The target is a plasmid stabilization system protein from an unclassified Pelotomaculum.

Target sequence: MGQKKYEVIISDAALNMLDSHIDFLARVNVNAARRTMDEILDNIESLQFNPERFPSYENRFLTDSHYRKMLSAKRYFIIYEISGNNVFVDYIVDCRQDYDWLIIS

Starting minibinder: HRSEDYIVLTPEATLFLRLLKSHIAANRAAEQGEGSPEEEYERLLAELRAEAEEVKDDPEEYRKYMEVIEKVEEAVKEGKIRELLEELRRELQR

Predicted structure:
């Protein structure tokens, strides 16, 4: 039997965050922005398989969330949930920001 | 809270994201005066053409690639990449 393949779904919020992160980085270094976006997209796509391999993410303001986080490009967390055959990529945050608060806003 | 709007990560969604990447790079290249904005889109087009060649024996997949390549080429020529991005995003979210 092959491994289970999940359907990866990207929220509008995550797309907007990605756009903002890459645009900000491109203002400093376009080549770095291209590589970073490629790495983030590859990491998101990889969640089609074995999405449970990354640790749970505990948000200090949320007591009942089932988020997981994957470090991508050394600087970003891809925040996602597994539900049935789906992986929902809900946020893409800078690991140095107060993303616990950002996510509940 | 999870956003109510989602895009399924399909080949079409991946194209949108790759085009967005090229657009961001092209805008910054133009602003910085380094390179040509067109070169960023040509980078994407070269990738798409190489991928199309890999599926040349699958007529339906090949046709899909050629349709996309033609849309991007036309948008570059007419200076309408932003409009194409907006159109693609709307289609993916419907």
């Amino acid at each position: 039997m092959g491994q289970k393949k999940y359907e990866v779904i990207i929220s509008d919020a995550a797309l907007n965050m990605l756009d903002s992160h890459i645009d900000f980085l491109a203002r400093v270094n376009v080549n770095a922005a291209r590589r970073t976006m490629d790495e983030i997209l590859d990491n998101i796509e990889s969640l089609q398989f074995n999405p449970e391999r990354f640790p749970s993410y505990e948000n200090r303001f949320l007591t009942d969330s089932h988020y997981r986080k994957m470090l991508s490009a050394k600087r970003y967390f891809i925040i996602y949930e597994i539900s049935g055959n789906n992986v929902f990529v809900d946020y893409i945050v800078d690991c140095r920001q107060d993303y616990d608060w950002l996510i509940i806003s | 809270h999870r956003s109510e709007d989602y895009i399924v990560l399909t080949p079409e969604a991946t194209l949108f994201l790759r085009l967005l990447k090229s657009h961001i790079a092209a805008n910054r290249a133009a602003e910085q005066g380094e390179g040509s904005p067109e070169e960023e889109y040509e980078r994407l087009l070269a990738e798409l053409r190489a991928e199309a060649e890999e599926v040349k024996d699958d007529p339906e997949e090949y046709r899909k690639y050629m349709e996309v390549i033609e849309k991007v080429e036309e948008a570059v020529k007419e200076g309408k990449i932003r409009e194409l991005l907006e159109e693609l995003r709307r289609e993916l979210q419907r």

All structures and binding effects described here are computed, and none has been measured.

What happens if the binder's first helix takes Leu20Arg and Arg28Leu? Predicted affinity is much lower. Arg20 pairs with the target's Asp19 and hydrogen-bonds to Asn16, but gives up leucine's contact with Met37. Leu28 still touches the target's Ala26 and Arg27, but cannot keep arginine's salt bridge to Asp23. Either swap between nonpolar and charged could be responsible.

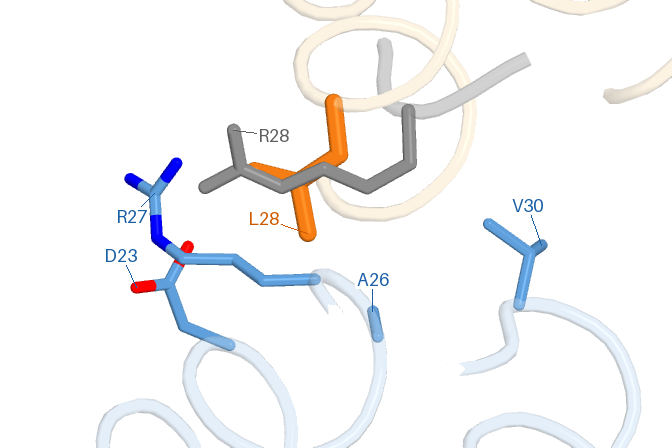
Arg28Leu beside the target's Asp23, Ala26, Arg27 and Val30, with the old side chain gray, the new one orange and target residues blue. Each close-up shows one of several predicted models, with close polar atoms joined by dashes; the text follows the consensus of the predictions, so the two can differ.

How about His1Met and Ser3Asp, at the binder's N-terminus? Predicted affinity is essentially unchanged, and neither is kept. The original residues only graze the target's Tyr91 and Asp12, and their replacements make no lasting contact, so little seems at stake here.

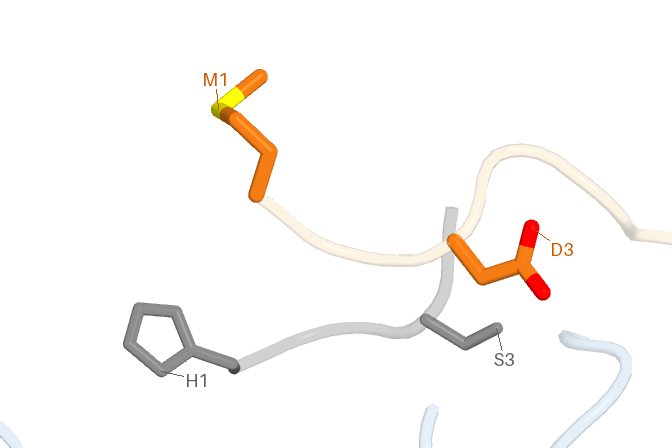
His1Met and Ser3Asp, with the old binder laid onto the new pose and no target residue close enough to draw.

What do Leu20Met and Arg89Lys do together? They are expected to enhance affinity greatly, and this candidate becomes the running best. Met20 stays against the target's Asp19 and trades Met37 for Leu18, which its flexible nonpolar chain may reach more easily. Lys89, in the fourth helix, keeps the salt bridge to the target's Asp12 but loses arginine's contacts with Leu15 and Asn16. The contacts alone do not explain so large a gain.

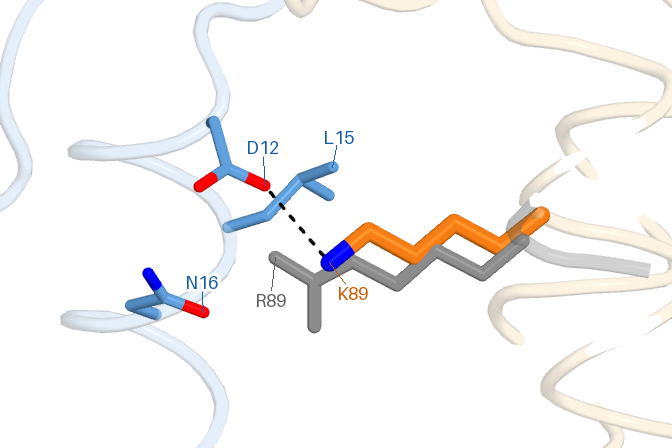
Arg89Lys with the target's Asp12, Leu15 and Asn16.

With those in place, how do Ile24Leu and Glu31Asp fare? The calculation strongly disfavors them and cannot place the binder reliably. In the running best, Ile24 rests against the target's Ile22, while Glu31 has no regular partner. That makes the altered branching at position 24 a suspect, though aspartate could also weaken the binder's first helix.

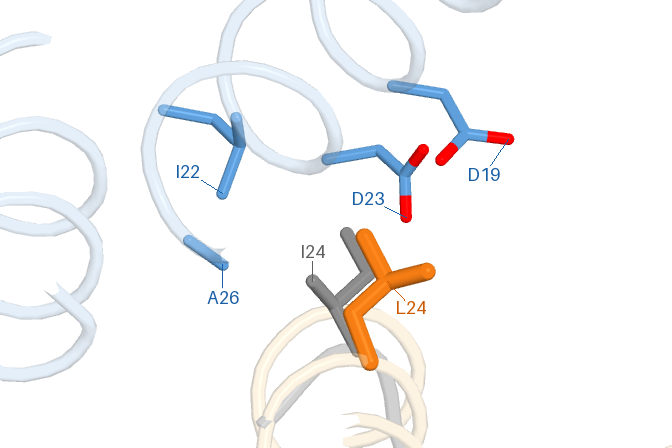
Ile24Leu laid onto the earlier pose, near the target's Asp19, Ile22, Asp23 and Ala26.

What if Arg28Asn is paired with Glu40Ile? This candidate comes out far behind in the prediction, with no dependable binding arrangement. Arg28 in the running best hydrogen-bonds to the backbone of the target's Ala26 and lies along Arg27. Glu40, in the binder's second helix, forms a salt bridge with the target's Arg34, which isoleucine cannot do. Both interactions are disturbed at once, so neither mutation can be singled out.

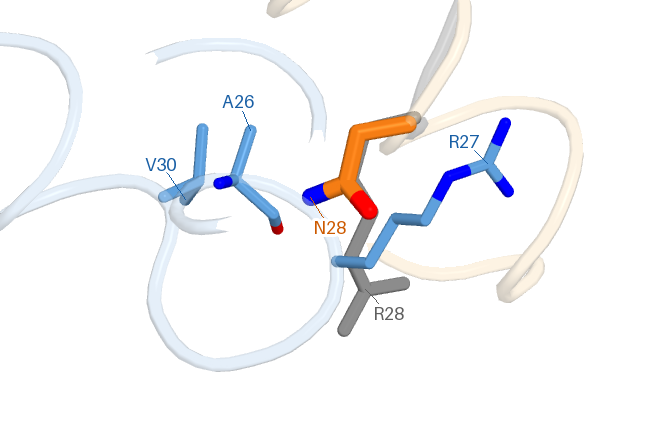
Arg28Asn laid onto the earlier pose, beside the target's Ala26, Arg27 and Val30.

And Ala25Lys with Arg28Gln? Predicted affinity falls sharply, and the binder's position becomes uncertain. The small Ala25 only brushes the target's Val30 and Arg34, so a lysine there would plausibly bring positive charge close to both a nonpolar side chain and another positive charge. Glutamine may also miss the backbone bond that Arg28 makes.

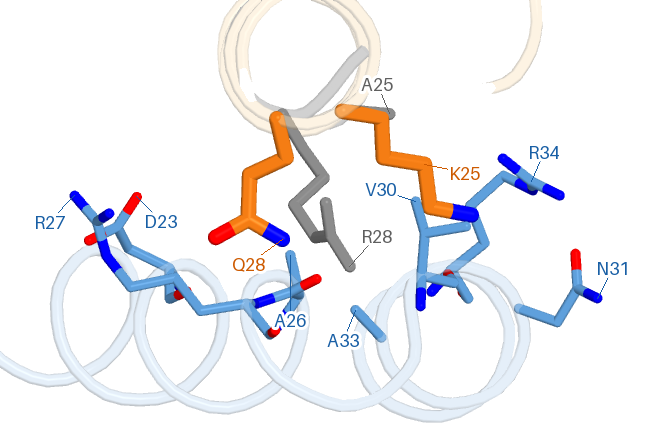
Arg28Gln and Ala25Lys laid onto the earlier pose, near target residues including Ala26, Arg27, Val30 and Arg34.

What follows from Val8Lys and Glu40Arg? They are expected to reduce affinity severely, and no trustworthy complex emerges. The binder's Val8 touches the target's Glu7 from a short strand that pairs with the target's own. Lysine might seem a natural partner for glutamate, but it suits strands less well than valine. Meanwhile, Arg40 would turn the attraction to the target's Arg34 into repulsion.

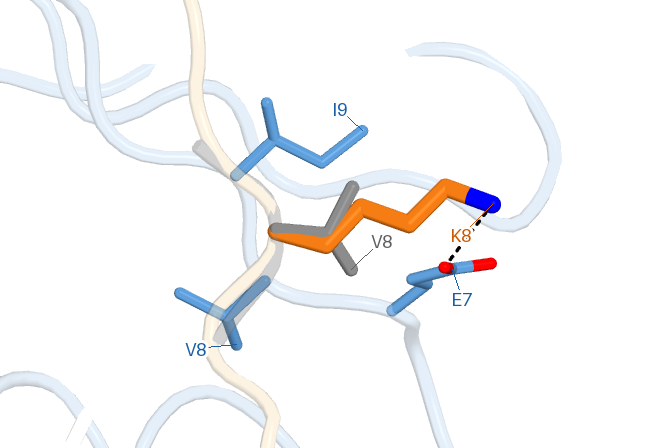
Val8Lys with the target's Glu7, Val8 and Ile9.

Where do Arg28Gln and Arg43Lys leave the binder? They put it far behind in the prediction, again without a settled placement. Arg43, in the second helix, lies against the target's Arg34 despite their like charges, and lysine keeps that charge while losing the flat guanidinium group. Gln28 has now appeared in two heavily disfavored candidates, which casts suspicion on it without isolating it.

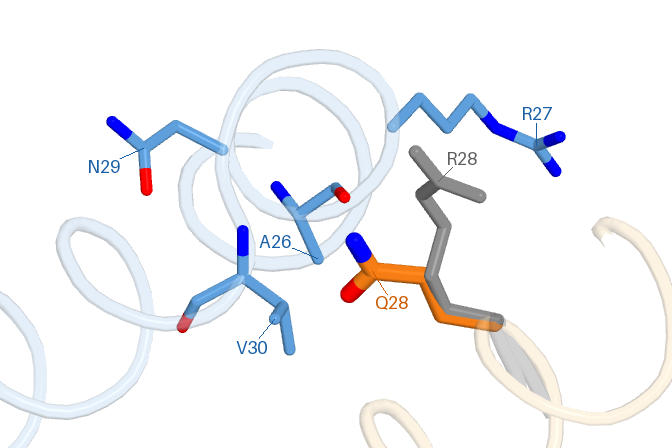
Arg28Gln laid onto the earlier pose, near the target's Ala26, Arg27, Asn29 and Val30.

What does Met20Leu do alongside Lys80Arg? Predicted affinity is lower. The restored leucine returns to the target's Met37 and leaves Leu18 and Asp19. Position 80, in the binder's fourth helix, has no persistent target contact with either side chain. The loss therefore probably comes from position 20, suggesting that methionine contributed to the earlier gain.

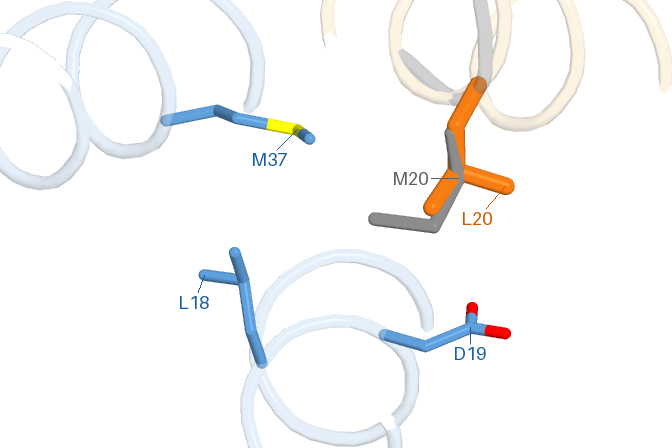
Met20Leu with the target's Leu18, Asp19 and Met37.

How does the calculation treat Arg28Lys with Lys89Asn? It disfavors the pair heavily and finds no reliable way to seat the binder. Lys28 keeps the positive charge but may not reproduce arginine's bond to the backbone of the target's Ala26. Asn89, short and neutral, cannot form the salt bridge to the target's Asp12. Either change could account for the drop.

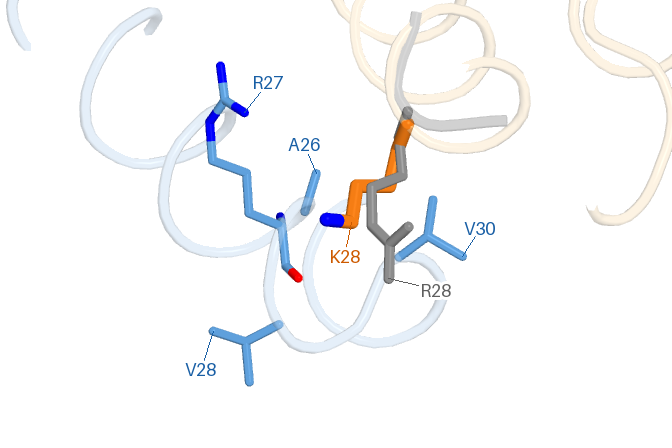
Arg28Lys laid onto the earlier pose, beside the target's Ala26, Arg27, Val28 and Val30.

What comes of enlarging two nonpolar residues, with Val8Ile and Leu17Phe? This is expected to reduce affinity. Ile8 touches the target's Glu7 just as valine does. In the first helix, Leu17 meets the target's Leu41, whereas Phe17 also reaches Ile10, Leu15, Leu18 and Met37. The wider contact does not explain a loss, although the rigid ring might crowd this hydrophobic patch.

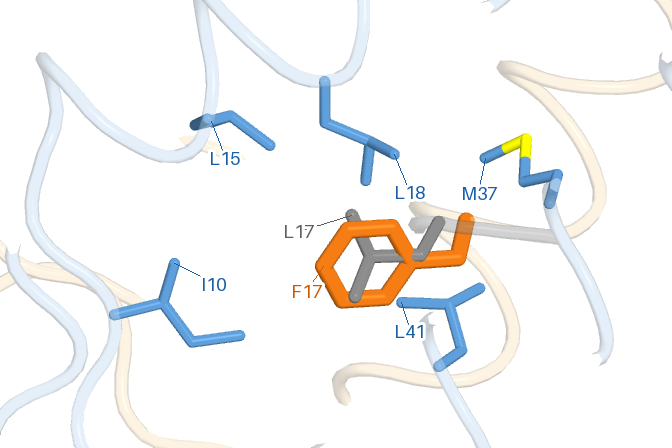
Leu17Phe among the target's Ile10, Leu15, Leu18, Met37 and Leu41.

What about Ala25Met together with Arg28Asn? The pair comes out ahead in the prediction and is carried forward as the running best. Met25 settles against the target's Val30, Ala33 and Arg34, apparently filling space that alanine leaves empty. Asn28 hydrogen-bonds to the target's Asp23 and stays against Ala26 and Arg27, without placing a positive charge beside the latter. The binder's Gln32 also gains bonds to the backbone of those two residues. Since Asn28 fared badly with Glu40Ile, its value may depend on the accompanying mutation.

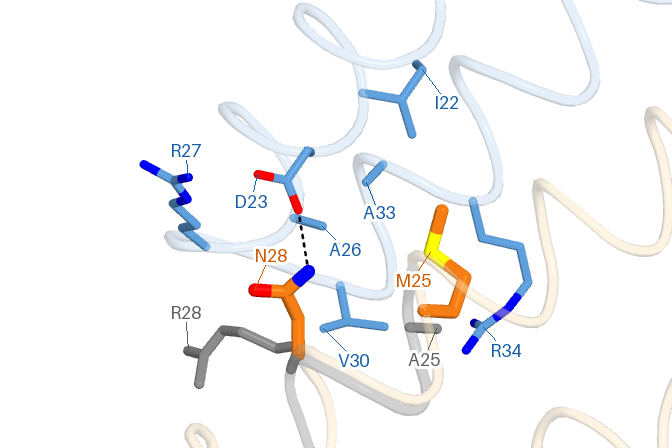
Arg28Asn and Ala25Met with target residues including Asp23, Ala26, Arg27, Val30, Ala33 and Arg34.

From this design, what do Glu40Asp and Lys89Arg change? Predicted affinity stays about level, so the running best stands. Asp40 preserves the salt bridge to the target's Arg34. Arg89 preserves the one to Asp12 and regains the target's Leu15 and Asn16, with no evident net benefit. Charge seems to matter more than exact shape at both positions.

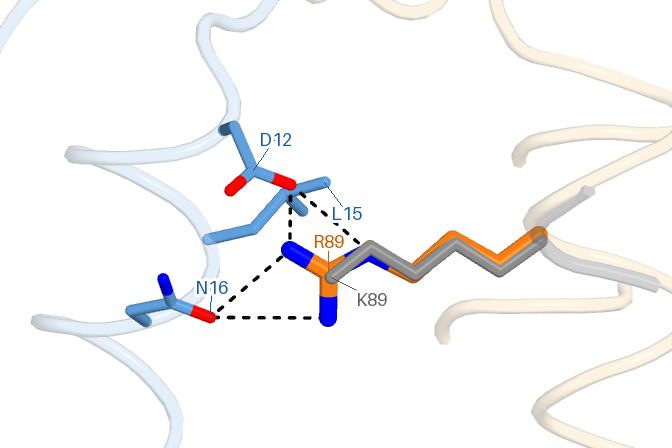
Lys89Arg with the target's Asp12, Leu15 and Asn16.

What about the two ends of the binder, with His1Phe and Gln93His? The calculation is largely indifferent, and neither is retained. Phe1 finds the target's Phe88, where histidine has no stable partner, and His93 hydrogen-bonds to the target's Asp12 as glutamine does. An aromatic contact from a presumably mobile terminus may simply add little.

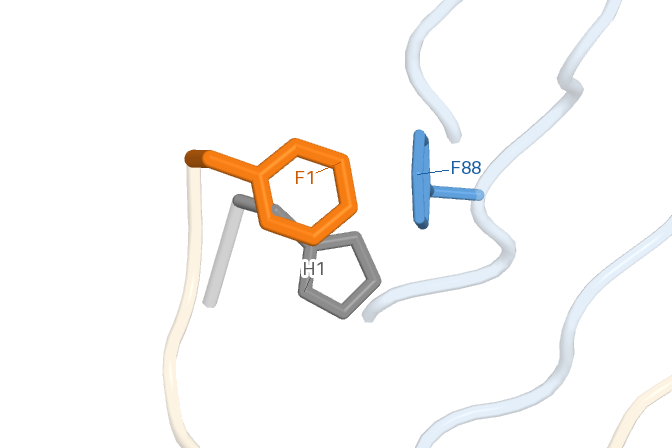
His1Phe next to the target's Phe88.

How do Arg2Lys and Met25Ile compare with the running best? They come out roughly even in the prediction and are not adopted. Lys2 loses the salt bridge to the target's Glu81, while Ile25 covers Val30, Ala33 and Arg34 much as methionine does. Elsewhere, the binder's Asn28 loses its bond to the target's Asp23, and its Glu34 gains contact with Val30. Neither lost polar interaction appears essential in this setting.

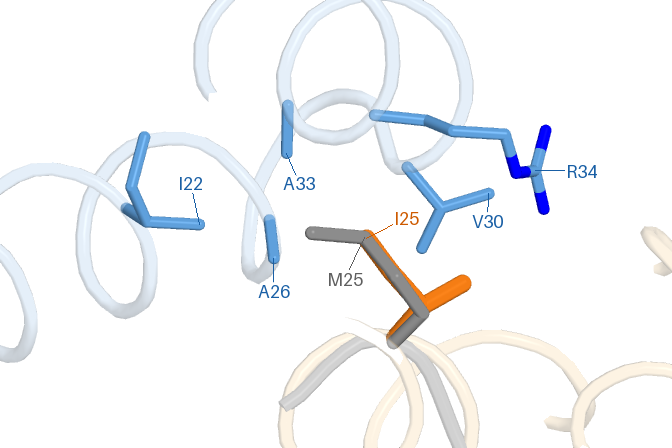
Met25Ile with the target's Ile22, Ala26, Val30, Ala33 and Arg34.

And what is the effect of Ile24Val with Met25Tyr? Predicted affinity is far lower, and the complex can no longer be modelled with confidence. Ile24 in the running best lies across the target's Asp19, Ile22 and Asp23, and valine would cover less of that surface. Tyrosine may be too bulky for the space by the target's Val30 and Ala33 that accepts methionine or isoleucine. The two effects cannot be separated.

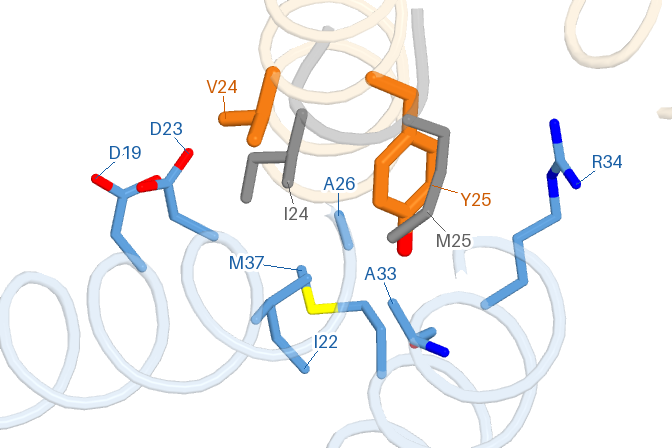
Met25Tyr and Ile24Val laid onto the earlier pose, near target residues including Ile22, Asp23, Ala33 and Arg34.

The best design overall carries Leu20Met, Ala25Met, Arg28Asn and Arg89Lys. Its interface is modelled confidently, and its predicted affinity is far higher than that of the starting binder.

Final sequence: HRSEDYIVLTPEATLFLRLMKSHIMANNAAEQGEGSPEEEYERLLAELRAEAEEVKDDPEEYRKYMEVIEKVEEAVKEGKIRELLEELKRELQR

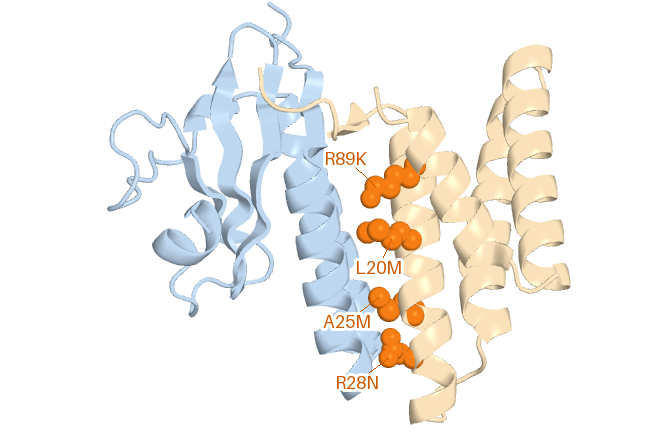
The final complex, with the target pale blue, the binder pale orange and side chains that differ from the start as orange spheres.

So what does this target want from a binder? The predictions favor a short strand, binder residues 5 to 9, whose backbone pairs with the target's Val8, Ile10 and Asp12. Beside it, they favor a helix with medium-sized nonpolar side chains: Leu17 against the target's Leu41, Met20 against Leu18, Ile24 against Ile22, and methionine or isoleucine at 25 against Val30 and Ala33. At position 28, near the target's Asp23 and Ala26, they favor asparagine when position 25 is filled in this way.

Around this core, the favored designs match the target's charges, with binder Lys21 facing Asp38, glutamate or aspartate at 40 facing Arg34, and lysine or arginine at 89 facing Asp12. The termini appear tolerant. The predictions argue against aromatic rings at 17 or 25, positive charge at 20 or 25, reshaping Ile24, and removing the charge pairs at 40 and 89, though each of these warnings rests on mutations tested in pairs.